# Fitting a Nanobody to a Mixed Greasy and Charged Surface on a Vibrio Glyoxalase

## The surface to be matched

The target was a glyoxalase from Vibrio, a member of a protein family best known for clearing the toxic by-product methylglyoxal. The chosen site posed a mixed chemical problem. Greasy side chains on its strands called for a greasy partner, but lysines stood close by, acidic residues lined a neighboring helix and loop, and several loops offered mainly their backbone. A binder had to satisfy all of these at once. Every structure and every outcome described here was computed, and none was measured.

Target sequence: MTPSTKGVHHIGLTVSRLEESAKFFTGVLGWKEVKRNPDYPAIFVSDGTVMLTLWSTKTDSPTEFDRKANVGLHHLALLIETEELLVSLHERLKEEGVLIEFEPELVREGPAKHLMCYDPSGIRIEFFWAGV

The binder was a nanobody, a single antibody domain that grips with three loops, CDR1, CDR2 and CDR3. Residues are numbered sequentially along each chain.

Starting nanobody: QVQLVESGGGLVQPGGSLRLSCAASGIDISGNYVGWYRQAPGKQRELVARSLNPDYTLYADSVKGRFTISRDNDKSTVYLQMNSLKPEDTAVYYCNIRGFDSENLQRIDSWGQGTQVTVSS

Predicted structure:
């Protein structure tokens, strides 16, 4: 049976710090801002392969991201082309003051490696090099 | 409709140079990711270079220092300058453009037909 879907078109994320979260993707990761919706507000960003649609929270007291308590996103994993790029991204994340959960390390026995961090809205983001 | 046409391939001796061109029509290449991939006989297609702008440019380790990706947005053309060519660079080279249209949010993932590069004495 052939799958009915052809991968991910986009992922919608509710964010508490819209402009700062968008700048994390565009300024730190080199993504492009595709579009804005000023009414929601929302900002759409893309690395050319996937798009994230970032939507502002609609309350002054949003529920924080909590992968252990809230049904929803546990983390978002983004593919990194090479080990060298993973290392250089780590250095850029440190330089930009990004909250890093753990630095580049082997995924189990390897050769794949990953790191984990948080965007300005507290969303958990993994960068994953698949070892090849 | 998006159309990509590669050119500039050919036969060259080791140590030589070639400049590949990719003429794009039906798309504004400014602000989109452009890339070059290659596929040698019996191998999988692999990334050679990918770029959004000069600050966000990636090269495969095997071509760093020898190849340079660039673009001319006014001519809607993407380039790959290939210097110090080696026999292992022999492959069909493909141009790729990726992004999302801001008006309709349509995914853009367009490929050319490829141009052959052969490095042989």
């Amino acid at each position: 049976m052939t799958p009915s879907t052809k991968g991910v078109h986009h992922i919608g994320l509710t964010v508490s710090r819209l402009e700062e979260s968008a700048k994390f993707f565009t300024g730190v990761l080199g993504w492009k801002e595709v579009k804005r919706n000023p009414d929601y507000p929302a900002i759409f960003v893309s690395d050319g392969t996937v798009m994230l649609t970032l939507w502002s929270t609609k309350t002054d007291s949003p529920t924080e991201f909590d992968r252990k308590a809230n049904v929803g996103l546990h983390h978002l994993a983004l593919l990194i082309e090479t080990e060298e790029l993973l290392v250089s991204l780590h250095e850029r994340l440190k330089e930009e003051g990004v909250l890093i959960e753990f630095e580049p390390e082997l995924v189990r026995e390897g050769p794949a490696k990953h790191l984990m961090c948080y965007d300005p809205s507290g969303i958990r983001i993994e960068f994953f090099w698949a070892g090849v | 409709q998006v159309q990509l046409v590669e050119s500039g391939g050919g036969l060259v001796q080791p140590g030589g140079s070639l400049r590949l061109s990719c003429a794009a029509s039906g798309i504004d290449i400014s602000g989109n990711y452009v890339g070059w991939y290659r596929q040698a006989p019996g191998k999988q297609r692999e990334l050679v270079a990918r770029s959004l702008n000069p600050d966000y440019t990636l090269y495969a380790d095997s071509v760093k220092g020898r190849f340079t990706i660039s673009r001319d947005n006014d001519k809607s053309t993407v380039y790959l300058q290939m210097n110090s060519l080696k026999p292992e660079d022999t492959a069909v080279y493909y141009c790729n453009i990726r992004g999302f249209d801001s008006e309709n949010l349509q995914r853009i993932d367009s490929w050319g037909q490829g141009t052959q590069v052969t490095v042989s004495s």

In the starting model, the binder's Phe100 filled the greasy patch, touching the target's His9, Val34, Ser46, Thr49, Val50 and Met51. The binder's Arg50 formed a salt bridge with the target's Glu81, and its Arg107 hydrogen-bonded to the backbone of the target's Val8 and Thr49. This was the first running best.

## CDR2 and CDR3 at the loop and strand

The first design combined p.Tyr56Gln in CDR2 with p.Ser102Glu in CDR3. It was inferior by the computed score, so the running best stood. Tyr56 had hydrogen-bonded to the backbone of the target's Gly27 and lain against Gly30, while Ser102 had rested on the target's Val34. The model could not place either new side chain reliably. Losing the aromatic ring at 56 may have hurt, but the pair cannot be separated.

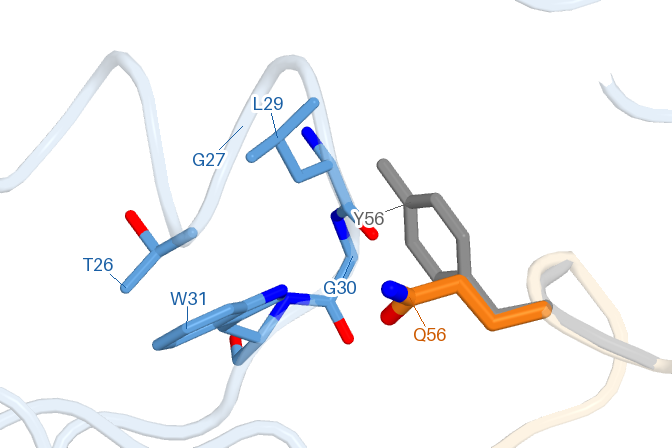
Close-up of p.Tyr56Gln laid onto the earlier design's pose, with the old side chain gray, the new one orange and the target's Thr26, Gly27, Leu29, Gly30 and Trp31 blue. Here and below, any dashes link polar atoms that lie close in one sampled model; some don't hold up in repeat predictions, and the text doesn't count them.

The next design carried p.Ser102Phe alone. It came out behind in the prediction and was dropped. Serine had made a small contact with the target's Val34; phenylalanine found no dependable position there. The likely reason is size, since a large ring needs room that a serine does not.

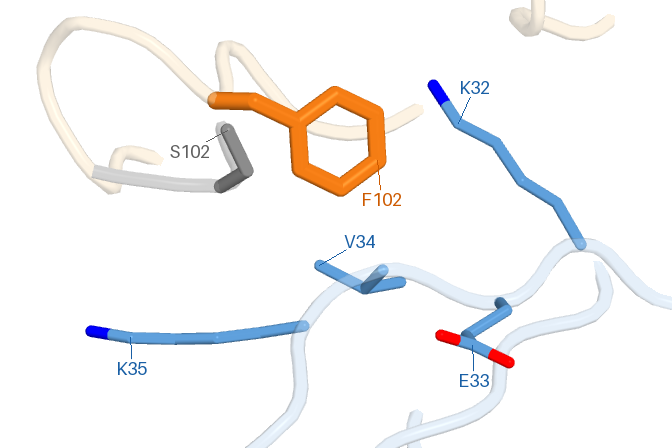
Close-up of p.Ser102Phe laid onto the earlier design's pose, near the target's Lys32, Glu33, Val34 and Lys35.

## CDR1 beside the target's Lys32

Another design paired p.Gly31Trp in CDR1 with p.Arg98Thr in CDR3. It was predicted to be neutral, and the running best was kept. Trp31 held the backbone hydrogen bond to the target's Lys32 and added packing on it. Thr98 still touched the target's Gly48 and hydrogen-bonded to its backbone. Meanwhile the binder's Arg50 gave up its salt bridge with the target's Glu81 for a hydrogen bond to the backbone of Asp47. These gains and losses may roughly have cancelled.

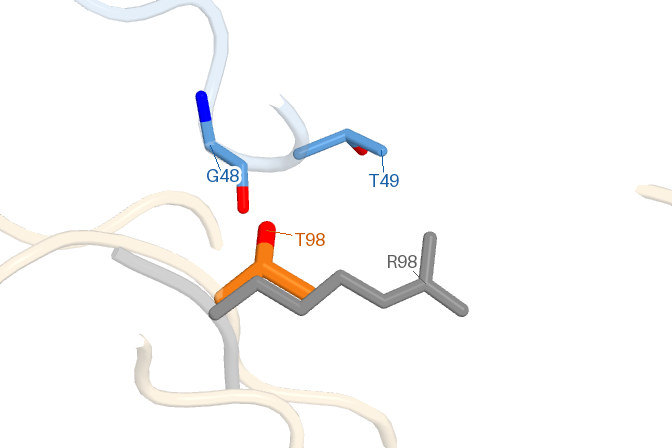
Close-up of p.Arg98Thr beside the target's Gly48 and Thr49.

The following design made a single edit, p.Gly31Lys. It was superior by the computed score and became the running best. The listed contact did not change: residue 31 kept its backbone hydrogen bond to the target's Lys32. A second positive charge near that lysine would not obviously help, so the contacts leave the gain unexplained.

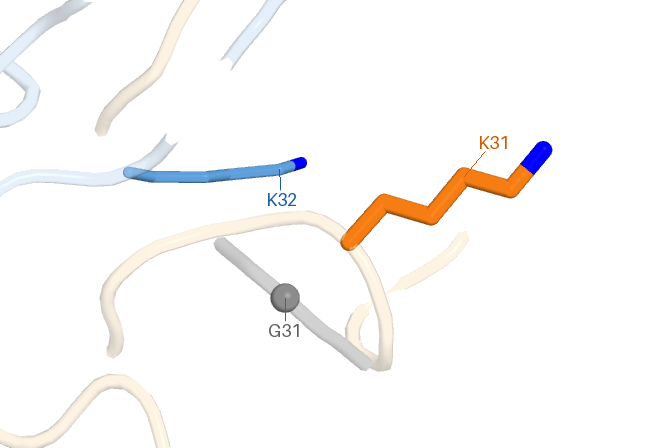
Close-up of p.Gly31Lys beside the target's Lys32.

With Lys31 in place, p.Lys31Trp was tried alone. It was predicted to be deleterious, and Lys31 stayed. The tryptophan had no position the model could trust, so the backbone hydrogen bond to the target's Lys32 could no longer be counted on. A bulky, uncharged ring seems a poorer choice than lysine here, which agrees with Trp31 having only matched glycine when it came with Thr98.

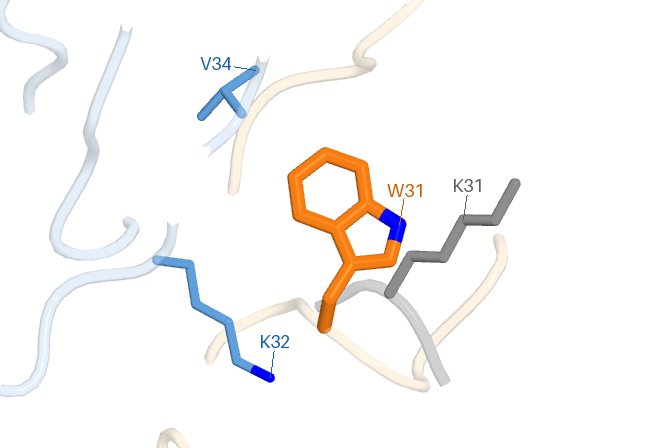
Close-up of p.Lys31Trp near the target's Lys32 and Val34.

## CDR2 at the helix, CDR3 at the loops

In CDR2, p.Leu58Trp was tested by itself. The prediction put it level with the running best, which was retained. Leucine had packed on the target's Leu85, and tryptophan did the same. One greasy side chain probably replaced another without changing the character of the contact.

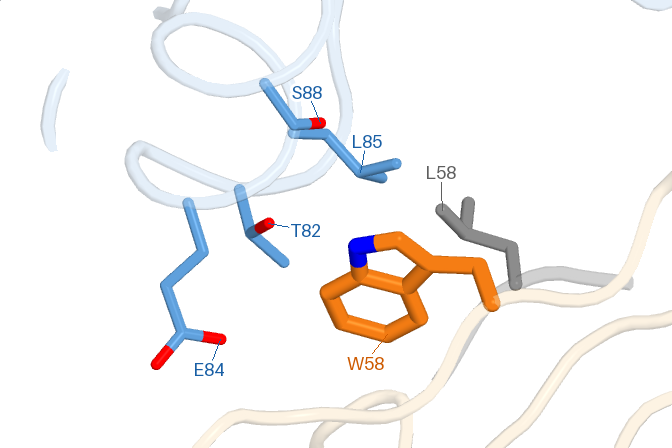
Close-up of p.Leu58Trp near the target's Thr82, Glu84, Leu85 and Ser88.

Next, p.Lys31Met was joined to p.Ile108Arg. This design came out far behind in the prediction and was discarded. Lys31 had supplied its backbone hydrogen bond to the target's Lys32, while Ile108 had made only marginal contact with the target's Gly48. Neither replacement could be placed with confidence. Putting a charge where a greasy residue had been may have contributed, but the two effects remain tangled.

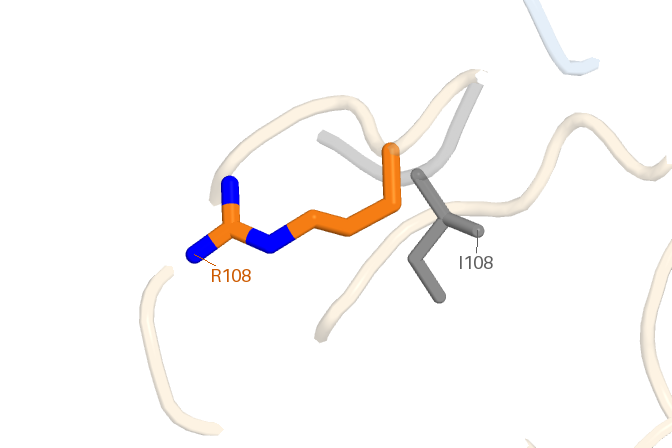
Close-up of p.Ile108Arg laid onto the earlier design's pose, where no target residue is close enough to be drawn.

A further design combined p.Leu58Ser with p.Arg107Glu. By the computed score it was inferior by a wide margin, leaving the running best unchanged. Leu58 had packed on the target's Leu85; Arg107 had packed on Thr49 and hydrogen-bonded to its backbone. Neither new side chain settled into a reliable position. The design lost a greasy contact and reversed a charge together, so the blame cannot be divided.

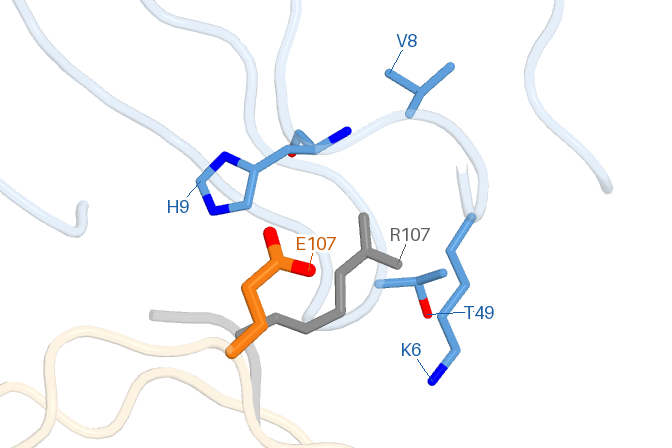
Close-up of p.Arg107Glu laid onto the earlier design's pose, near the target's Lys6, Val8, His9 and Thr49.

## Tyr33 and Tyr56 at the glycine loop

Two tyrosines were then changed together, p.Tyr33Phe in CDR1 and p.Tyr56Phe in CDR2. The design came out ahead in the prediction, and both edits were carried forward. Tyr33 had hydrogen-bonded to the backbone of the target's Gly30, Lys32 and Ser46, and Tyr56 to that of Thr26. Those bonds disappeared, yet both rings stayed: Phe33 packed on the target's Trp31, Lys32, Asp47 and Gly48, and Phe56 on Gly27 and Gly30. Perhaps keeping the aromatic surface while shedding polar groups that are costly to bury was a good trade. The shares of the two edits are unknown.

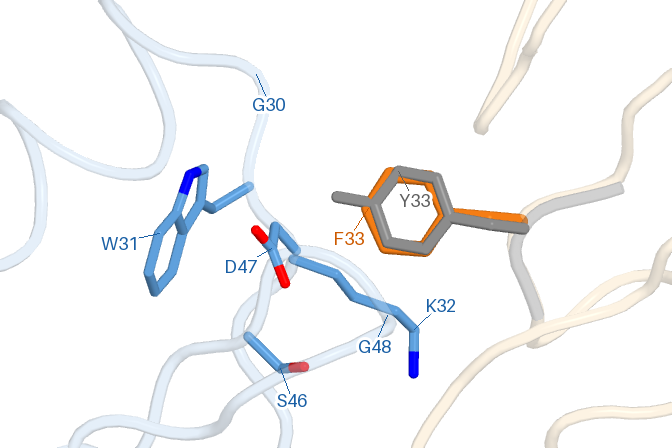
Close-up of p.Tyr33Phe near the target's Gly30, Trp31, Lys32, Ser46, Asp47 and Gly48.

## CDR3 against the strands

At the strand, p.Ser102Ala was tried alone. It was predicted to be deleterious and was not kept. Ser102 had packed on the target's Val34 and made a backbone hydrogen bond to Lys35. Ala102 touched both residues but lacked that bond. Nearby, the binder's Phe100 lost contact with the target's Val34 and Thr49, and its Arg98 lost a hydrogen bond to Thr49; new packing of Tyr37 on Glu81 did not make up for this. The small polar serine seems to suit this spot better than an equally small greasy residue.

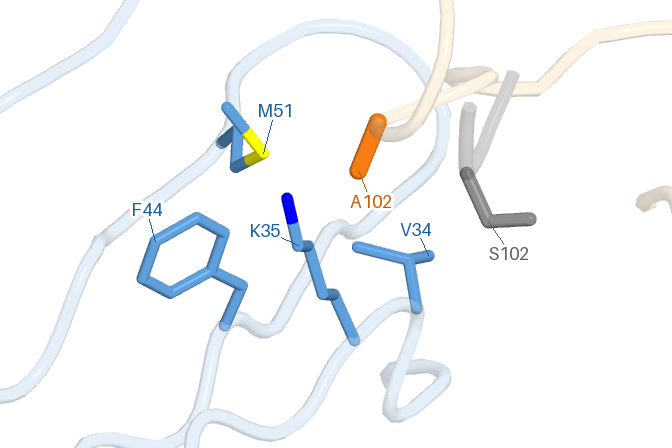
Close-up of p.Ser102Ala near the target's Val34, Lys35, Phe44 and Met51.

The pair p.Leu52Met, in CDR2, and p.Arg107Thr, in CDR3, followed. It was far inferior by the computed score, and the running best held. Leu52 had packed on the target's Lys32, and Arg107 had hydrogen-bonded to the backbone of Val8 and Thr49. Neither replacement had a trustworthy position. Threonine is shorter than arginine and uncharged, which may have cost those bonds, though Met52 could also have played a part.

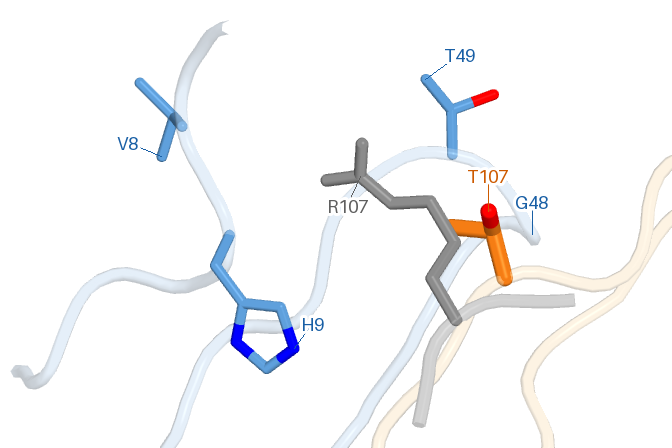
Close-up of p.Arg107Thr near the target's Val8, His9, Gly48 and Thr49.

Away from direct contact, p.Asn32Tyr in CDR1 was combined with p.Asn104Thr in CDR3. The design was predicted to be beneficial and became the running best. Neither position had a steady contact with the target before or after the change. The contacts therefore do not explain the gain, nor show which edit mattered.

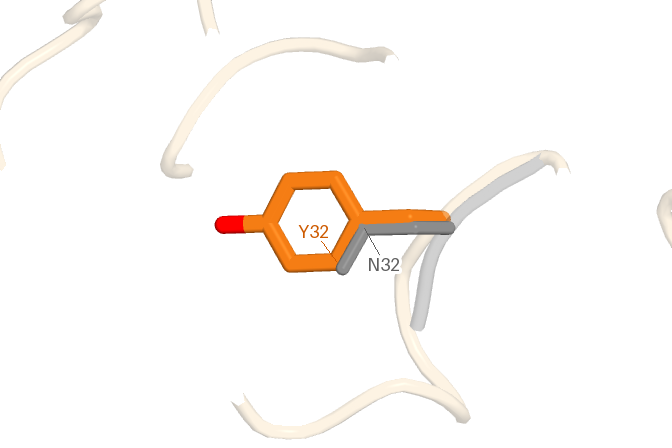
Close-up of p.Asn32Tyr, where no target residue is close enough to be drawn.

Then p.Lys31Arg was paired with p.Ser102Met. This design came out behind in the prediction and was set aside. Arg31, like Lys31, only grazed the target's Lys32. Met102 reached the target's Val34, Lys35 and Met51, but the binder's Phe100 lost Val34, and its Leu105 lost Phe44 and Met51. A new hydrogen bond from Tyr37 to Glu81 did not offset this. The longer methionine probably crowded its neighbors, although Arg31 was not tested separately.

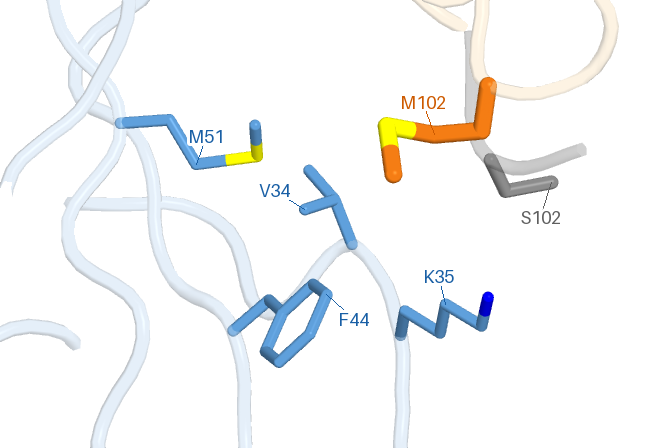
Close-up of p.Ser102Met near the target's Val34, Lys35, Phe44 and Met51.

Another CDR3 pair was p.Phe100Asp with p.Arg107Lys. It was predicted to be strongly deleterious, so neither edit was kept. Phe100 had covered the target's His9, Val34, Ser46, Thr49, Val50 and Met51, and Arg107 had bonded to the backbone of Val8 and Thr49. Both replacements lacked a dependable position. A charged aspartate is an unlikely match for a greasy patch, but the lysine may have added to the loss.

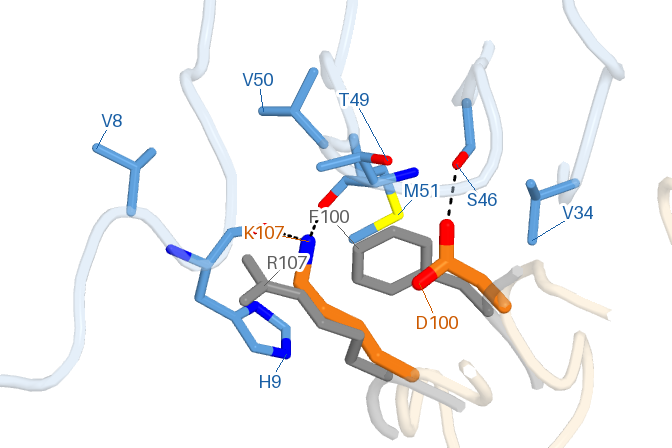
Close-up of p.Phe100Asp and p.Arg107Lys near the target's Val8, His9, Val34, Ser46, Thr49, Val50 and Met51.

## The CDR1 ring and the charged edge

The next design joined p.Phe33His to p.Ser102Asp. It was inferior by the computed score and was not adopted. His33 gained a hydrogen bond to the backbone of the target's Gly30 but lost packing on Lys32 and Gly48. Asp102 still touched Val34 and made a backbone hydrogen bond to Lys35, without forming a salt bridge to that lysine. Phe56 also gained packing on the target's Leu29. A more polar ring at 33 may fit less well, but Asp102 clouds the comparison.

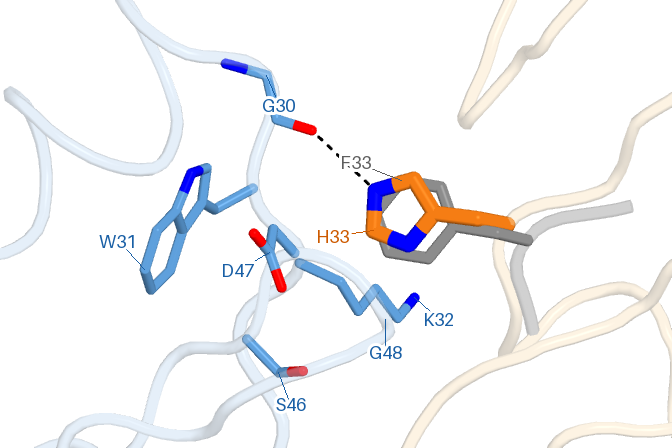
Close-up of p.Phe33His near the target's Gly30, Trp31, Lys32, Ser46, Asp47 and Gly48.

Two charged positions were changed in p.Lys31Asp with p.Arg50Lys. The pair was predicted to be neutral, and the running best remained. Asp31 formed a salt bridge with the target's Lys32, and Lys50 preserved the one that Arg50 had made with Glu81. The added salt bridge brought no net predicted gain, perhaps because such bonds must repay the cost of stripping water from the charges.

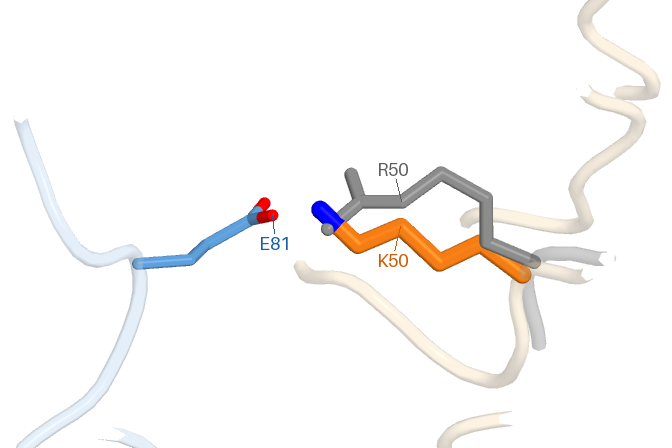
Close-up of p.Arg50Lys beside the target's Glu81.

In CDR2, p.Asn53Asp was tried alone. It made no appreciable difference in the prediction and was not carried forward. Neither asparagine nor aspartate had a steady contact with the target, which fits the flat result.

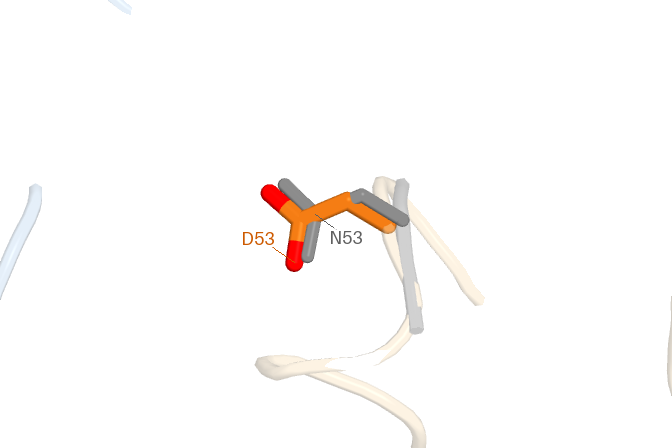
Close-up of p.Asn53Asp, where no target residue is close enough to be drawn.

## The finished binder

The overall best design carried p.Gly31Lys, p.Asn32Tyr, p.Tyr33Phe, p.Tyr56Phe and p.Asn104Thr. It was predicted to be far superior to the starting nanobody, though its modelled interface earned only moderate confidence.

Best nanobody: QVQLVESGGGLVQPGGSLRLSCAASGIDISKYFVGWYRQAPGKQRELVARSLNPDFTLYADSVKGRFTISRDNDKSTVYLQMNSLKPEDTAVYYCNIRGFDSETLQRIDSWGQGTQVTVSS

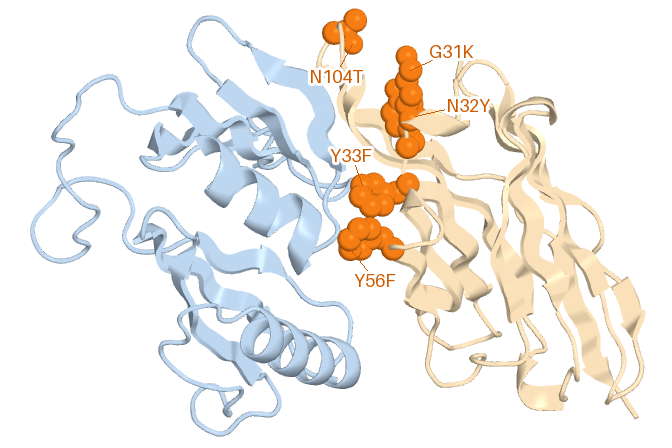
The whole final complex, with the target pale blue, the binder pale orange and the side chains that differ from the start shown as orange spheres.

## What this target wants from a binder

The predictions favored a greasy, aromatic center. Phenylalanine at binder position 100 covered the target's strand patch, and the one design that put an acid there, alongside a second edit, fell far behind. Phenylalanines at 33 and 56 were favored as a pair over tyrosines, which suggests that ring packing near the target's glycine loop mattered more than the lost hydrogen bonds.

Position 102 favored serine. Phenylalanine and alanine each lost there on their own, and glutamate, methionine and aspartate lost in pairs. Bulk, acid and loss of the polar group are all best avoided.

Arginine at 107 is worth keeping for its bonds to the backbone of the target's Val8 and Thr49. Glutamate, threonine and lysine all accompanied large predicted losses, though never alone. At 50, a positive charge facing the target's Glu81 suited the site, and lysine appeared able to stand in for arginine. Position 58 accepted either leucine or tryptophan against the target's Leu85, while serine appeared only in a failed pair.

Lysine was favored at 31 over glycine and tryptophan, for reasons the contacts do not reveal. The gain from Tyr32 and Thr104 is equally unexplained, a reminder that residues without steady contacts can still shift a prediction.